Tuning a minibinder against an SMI1-KNR4 cell-wall protein

The starting design is an 82-residue minibinder that lays two helices against an SMI1-KNR4 cell-wall protein from Roseobacteraceae, or possibly one domain of it. The structures and binding outcomes described here all come from computation, not measurement.

Target sequence: MHLTSIKNSYSKRYASEFGEPRGCSERDVTILEQSLGRRLPAAYREYLLWMGNDKHGRLKGSDWFLSDVLENTAALPELLSENEISIDQLDDLFCFFMHQGYMAAWFDLSQTSDDPECFFFSEGNDAEEVEGPKMFSDFLKKELGL

Starting binder sequence: SGEARRRHARERRADVRERIEHADSKVEELRADPTAAALSRARRQAEAIEKGYRALRGDDPELADLLERRLRVVREALEENA

Structure prediction before any mutation:
Amino acid sequence: MHLTSIKNSYSKRYASEFGEPRGCSERDVTILEQSLGRRLPAAYREYLLWMGNDKHGRLKGSDWFLSDVLENTAALPELLSENEISIDQLDDLFCFFMHQGYMAAWFDLSQTSDDPECFFFSEGNDAEEVEGPKMFSDFLKKELGL
Amino acid sequence: SGEARRRHARERRADVRERIEHADSKVEELRADPTAAALSRARRQAEAIEKGYRALRGDDPELADLLERRLRVVREALEENA
Repeated sequence: MHLTSIKNSYSKRYASEFGEPRGCSERDVTILEQSLGRRLPAAYREYLLWMGNDKHGRLKGSDWFLSDVLENTAALPELLSENEISIDQLDDLFCFFMHQGYMAAWFDLSQTSDDPECFFFSEGNDAEEVEGPKMFSDFLKKELGL
Repeated sequence: SGEARRRHARERRADVRERIEHADSKVEELRADPTAAALSRARRQAEAIEKGYRALRGDDPELADLLERRLRVVREALEENA
């Protein structure tokens, strides 16, 4: 299990406020993998089973959830090209997070790591550069406010 | 609790403000230089505002109304510059 420490910290910090997170089913994750034609990294799969449908919880307000990620991934190439960011293998990118159409985080599905390196980009004022790499679990921990 | 409710209200207001500010920035860019990229960015912001409106209209009609009004402004700018 890759998210055990994060889950424990989350429970201590937020469970009284938000209750138990709403995860996706194993079937939901399998259907997503079939749509992608690719296996998802183990840590991200664990996230989906834990919080992938937690639309009213701590991560509400951003596009983190199972119902968002195919649309996020389809939109990512346009976001990057509009901001003059070139990436050679766009077809391998999976955009697990998007915020209001101008921020995105993604990882490369060609990775074999259980906890993949991810990258971040935001349209903004001063430094419109791709940030990373950062482990997916570390990115998730920070965004949960842990 | 009362503290949790106040925090959620602040977060909702901050989210709406952020959506409006980013959308206004993209409309300003579009009006100054109506490139294909500027149109695409503004369309994406209209989608984000609409999503925010749908999420709020059952819970906070006043904030949802602000988003709906701003959505109309963005769509008008898109039509004017398409």

On the binder's first helix, R7 and H8 engage the target's E17, while D15, E18 and R19 gather around the target's Q100. Farther along, binder H22 and K26 reach the target's E123. On the second helix, S40, R41 and R44 meet the target's E82, Q45 and A48 flank its Q100, and K51 pairs with its D63 and D68. Each round makes substitutions in the working design, the best binder so far, and is judged against it.

What does D15A/E18K/R44Y do to the starting design? Predicted binding is much weaker. The variant has no reliable modelled placement, so only the old contacts can guide us. Binder D15 hydrogen-bonds to target Q100, E18 to target H99 and Y102, and R44 forms a salt bridge with target E82. The substitutions remove or reverse all of these binder charges, and any could be responsible.

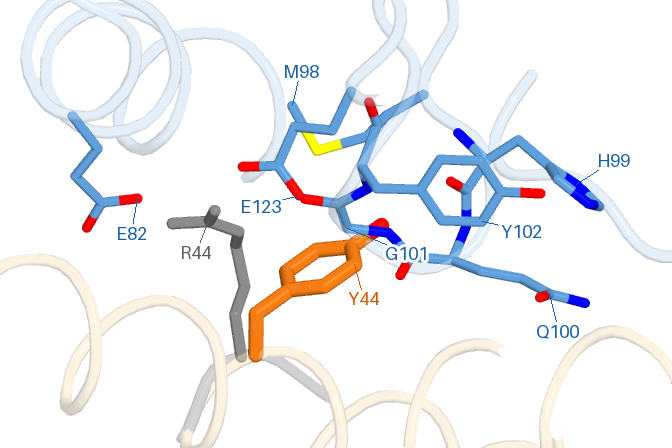
R44Y, laid onto the earlier design's pose, near target E82, G101 and E123, with the old side chain gray, the new one orange and target residues blue. Throughout, dashed lines are the polar contacts of just the one model drawn; the discussion ignores those that don't recur across predictions.

How does H8Y/D15H/Q45N fare? It is a poorer predicted binder, and its position on the target is uncertain. Bulkier rings replace binder H8 and D15, which hydrogen-bond to target E17 and Q100. The shorter asparagine may also miss the target's Q100 backbone, which Q45 reaches.

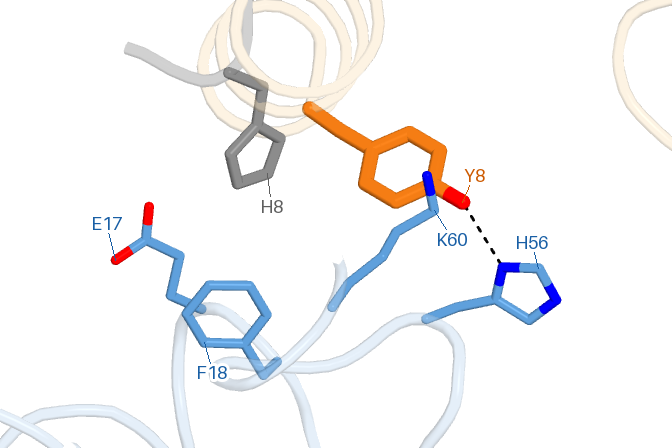
H8Y beside target E17, F18, H56 and K60.

What about A4S alone? It is predicted to be neutral. Near the start of the first helix, alanine only grazes target E17, whereas serine's hydroxyl hydrogen-bonds to it. Binder D15 meanwhile loses its bond to target Q100, which may offset the gain. The working design keeps A4.

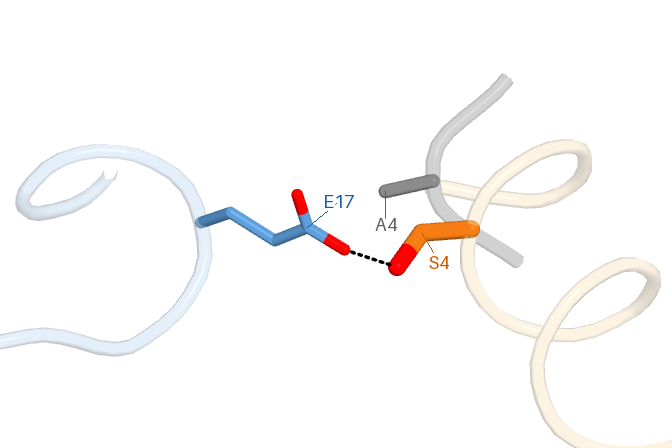
A4S beside target E17.

What follows from A4F/E18H/K51R? The set is predicted to diminish binding greatly, and no dependable complex emerges. It puts a large ring near target E17, replaces the binder carboxylate that bonds to target H99 and Y102, and reshapes the positive group facing target D63 and D68. These effects cannot be separated.

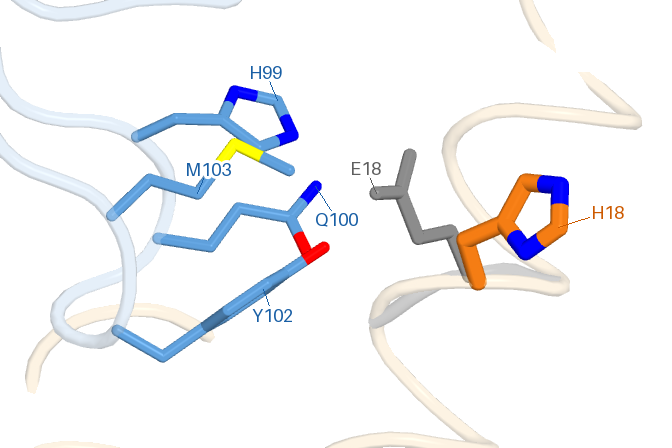
E18H, laid onto the earlier design's pose, with target H99, Q100, Y102 and M103.

What is the effect of K26L? It is predicted to be strongly deleterious by itself, leaving the binder without a clear placement. The first-helix lysine forms a salt bridge with target E123, which leucine cannot do. Positive charge near this acidic spot therefore seems valuable.

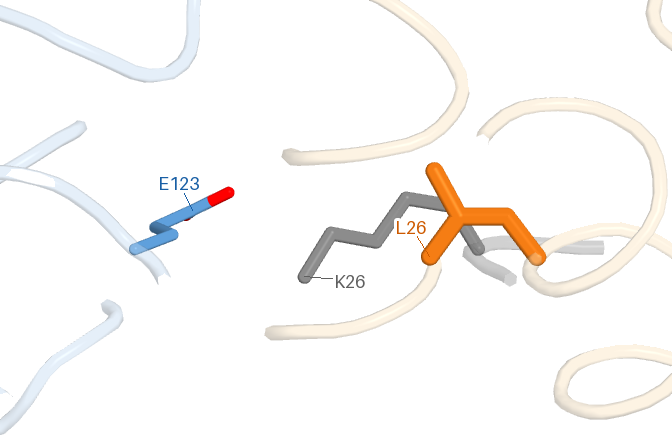
K26L, laid onto the earlier design's pose, opposite target E123.

Where does E18Q/R19I/S40A lead? Predicted binding is weaker, with no trustworthy model of the new contacts. Binder E18 loses its charge, and R19, which rests on target Q100, becomes short and branched. Position 40 gives up the hydroxyl that bonds to target E78 and E82. Each is a plausible cost.

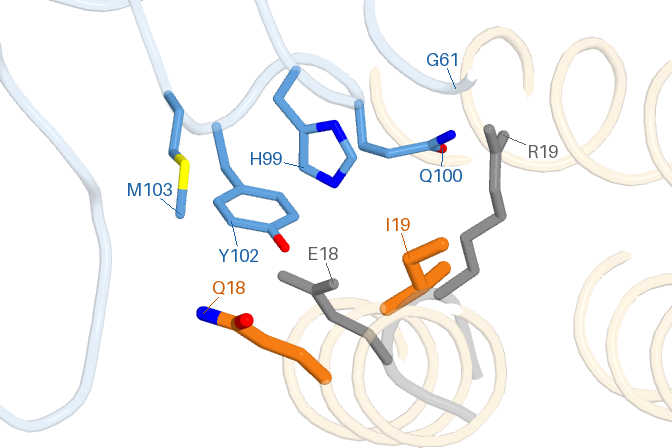
E18Q and R19I near target G61, H99, Q100 and Y102.

How does the binder take A4K/H22W/R44H? The variant is a far poorer predicted binder, and its docking is unresolved. Tryptophan may crowd the spot where binder H22 meets target Y102 and E123. Histidine at 44 is shorter than arginine and mostly uncharged, so it is unlikely to keep the salt bridge to target E82. The part played by lysine at 4 is unknown.

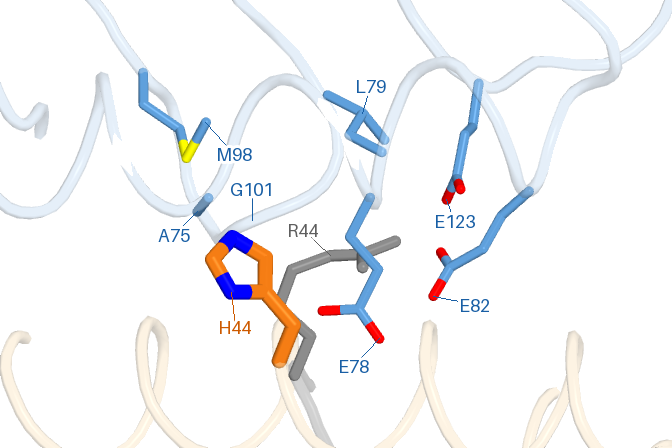
R44H, laid onto the earlier design's pose, among target L79, E82, G101 and E123.

What does E47Q bring? It is predicted to boost binding, and the variant becomes the working design. Neither side chain at this second-helix position holds a steady contact with the target. Elsewhere, binder R19 gains a hydrogen bond to the backbone of target G61, and H22 loses its bond to target E123. These shifts do not clearly explain the gain, but shedding a negative charge may ease the approach to an acidic surface.

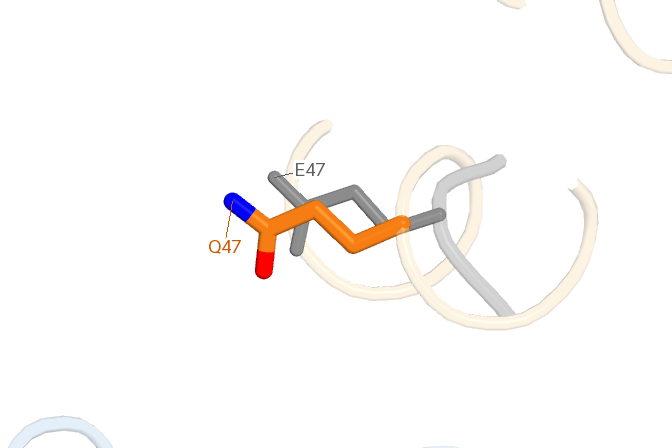
E47Q, with no target residue close enough to be drawn.

With Q47 in place, what comes of D15E/A42V/A48S? Predicted binding is stronger, and all three substitutions are carried forward. Binder E15 leans on target G61 and bonds to target Q100 through the backbone. S48 keeps alanine's packing against Q100 and adds a hydrogen bond to its backbone, a good use of a small polar side chain. Position 42 stays clear of the target. Binder R41 gains a bond to target N83, while H8 and R19 lose theirs to target E17 and G61. No single substitution can be given the credit.

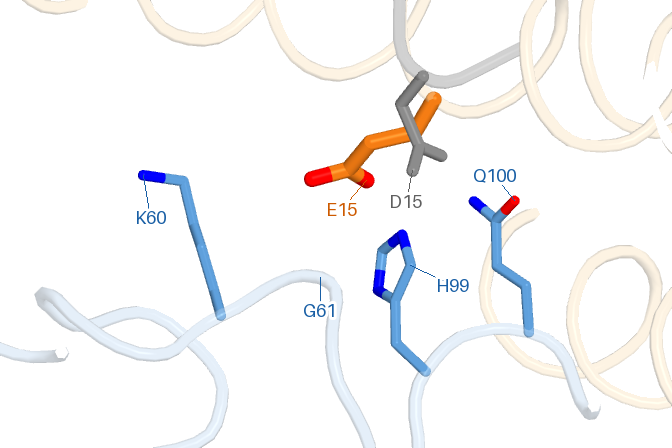
D15E beside target K60, G61, H99 and Q100.

What happens with E15D/Q47N/K51R? The combination is predicted to be deleterious. Binder D15 trades packing on target G61 for its earlier hydrogen bond to Q100, and N47 makes no lasting contact. R51 keeps salt bridges to target D63 and E71 and bonds to N72, but holds D68 only by the backbone. Binder R54 gains a salt bridge to E71, while R41 lets go of target N83 and R44 stops packing on G101. The new contacts may not make up for those lost.

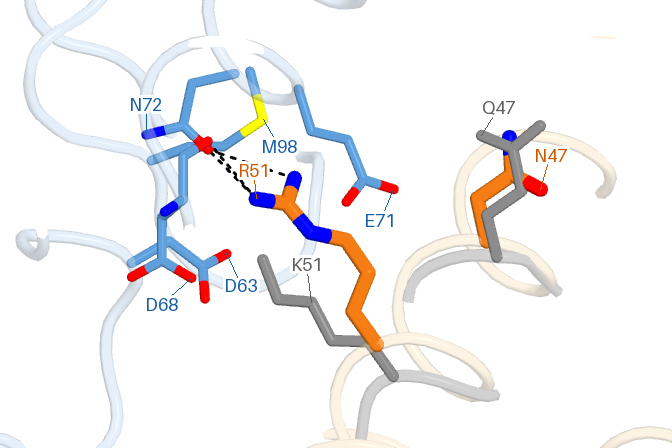
K51R and Q47N with target D63, D68, E71 and N72.

What does H22F do alone? It is predicted to diminish binding. Both rings lie against target Y102, and histidine's bond to target E123 is already absent from the working design, so the contacts do not explain the drop. H22 stays.

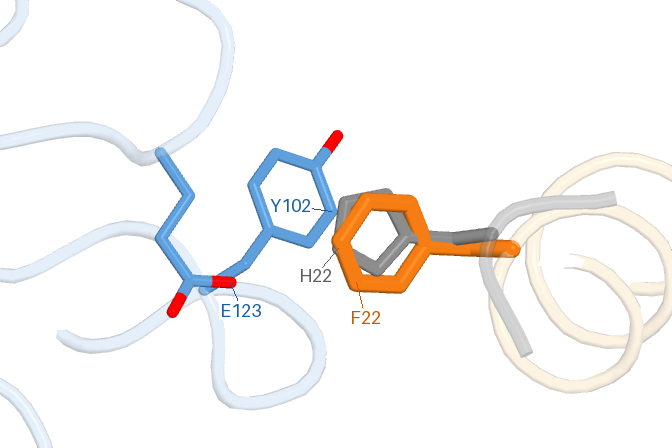
H22F next to target Y102 and E123.

And E11R/R41D/K51E? Predicted binding is far weaker, and the complex cannot be modelled with confidence. In the working design, binder E11 pairs with target K60, R41 with target E123, and K51 with target D63, D68 and E71. Every one of these substitutions reverses a charge, probably turning attraction into repulsion.

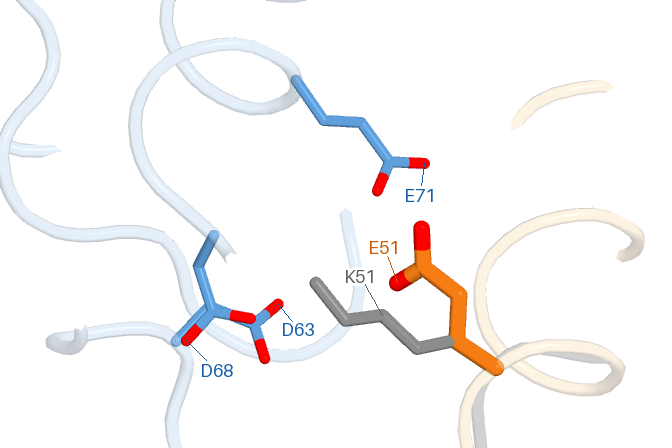
K51E, laid onto the earlier design's pose, facing target D63, D68 and E71.

What difference does L56I make? Predicted binding is essentially unchanged. These similar hydrophobic side chains on the second helix have no steady contact with the target, which fits the result. The working design retains L56.

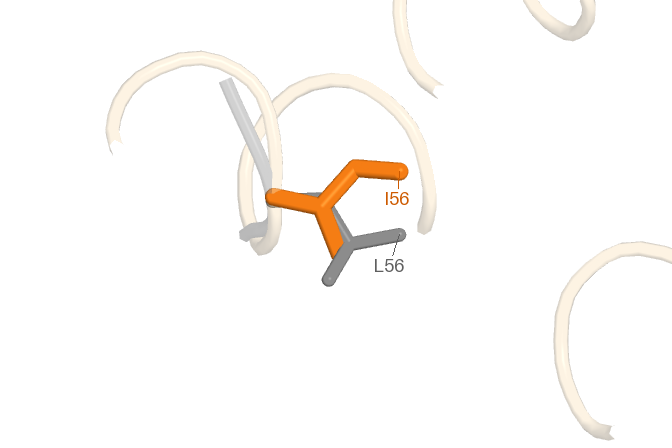
L56I, with no target residue near enough to be shown.

How does S40A perform by itself? It makes a much poorer predicted binder. Alanine still packs against target E82 but cannot hydrogen-bond to it. The neighbouring binder R41 also loses its links to target N83 and E123, although H22 regains a bond to E123. The serine hydroxyl probably helps anchor this end of the second helix.

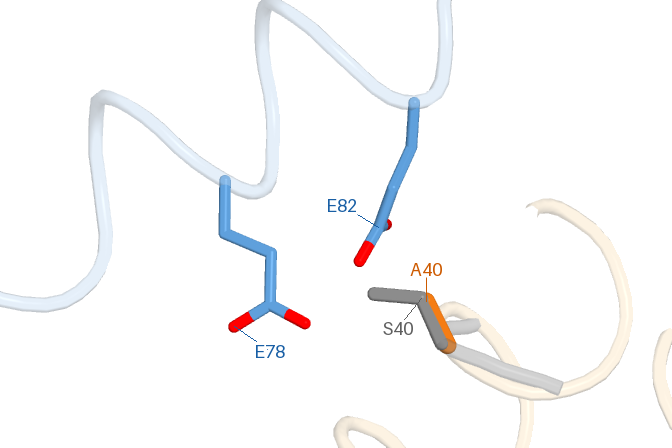
S40A beside target E78 and E82.

What results from R7E/H22R/K51E? The set is predicted to be highly deleterious, and no convincing arrangement on the target is found. Glutamates replace the binder residues that form salt bridges with target E17 and with the D63, D68 and E71 cluster, so repulsion is likely at both sites. Position 22 also gives up the ring that lies on target Y102.

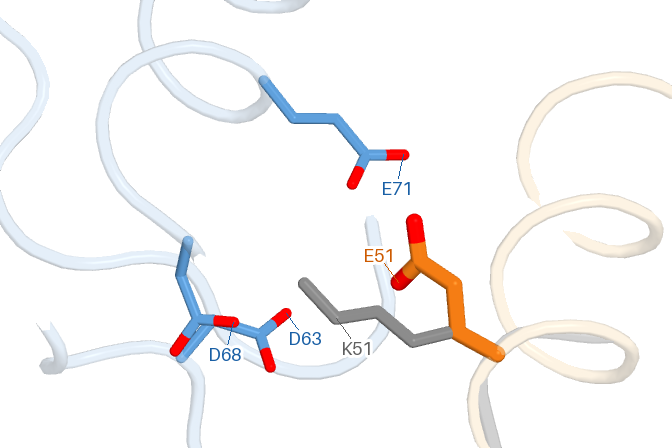
K51E, laid onto the earlier design's pose, near target D63, D68 and E71.

What does E15D/H22F/L56I give? Predicted binding is much stronger, and this becomes the working design. Binder F22 now packs on target Q100 as well as Y102, D15 stays against target G61, and I56 just brushes target H56. Binder H8 recovers its bond to target E17, and R19 leaves Q100 to form a salt bridge with target D63. Binder E18 loses its contacts with target H99 and Q100. Earlier, H22F alone lowered predicted binding, L56I was neutral, and E15D belonged to a losing set. The gain therefore seems to depend on the combination, perhaps through a reseating of the first helix.

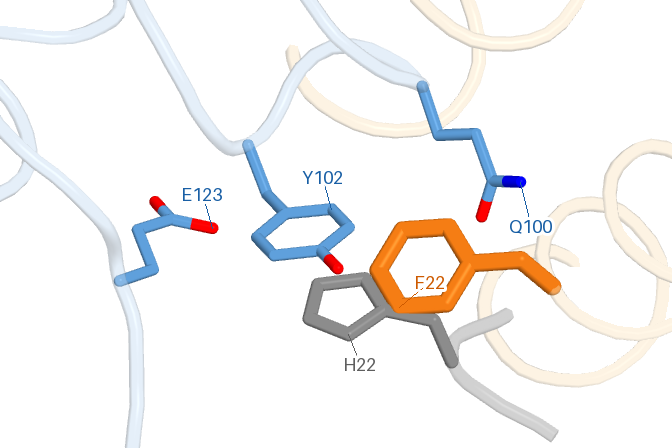
H22F with target Q100, Y102 and E123.

That design is the best overall, a far better predicted binder than the start, and its interface is modelled with confidence. It carries H22F/A42V/E47Q/A48S/L56I, with position 15 back at aspartate.

Final binder sequence: SGEARRRHARERRADVRERIEFADSKVEELRADPTAAALSRVRRQAQSIEKGYRAIRGDDPELADLLERRLRVVREALEENA

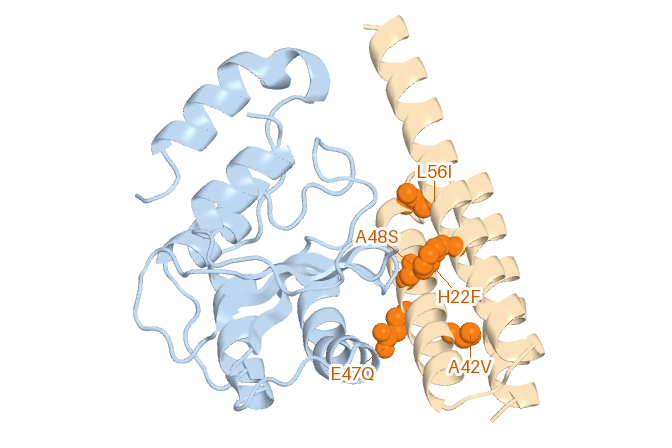
The whole final complex, with the target pale blue, the binder pale orange and side chains that differ from the start as orange spheres.

The predictions favor a binder that meets this largely acidic surface with long, positively charged side chains. In the final model, binder R7 pairs with target E17, R19 and K51 with D63, R54 with D68 and E71, R43 with E78, R41 with E123, and R44 with E82 and E123. The target's K60 instead takes an acid, binder E11. Binder K26 also appears worth keeping, although it is not among the final contacts.

Among the other positions, the predictions favor a hydroxyl at binder position 40 for target E78 and E82, and glutamine over glutamate at 47. Around target Q100, the best model has a hydrogen-bonding Q45, a small S48 and an aromatic F22 that also covers target Y102, though phenylalanine pays off only alongside other substitutions. The predictions argue against stripping the polar groups from positions 26 and 40 and against reversing charges in established salt bridges. They also caution against counting on an added hydrogen bond, or judging a substitution without regard to those that accompany it.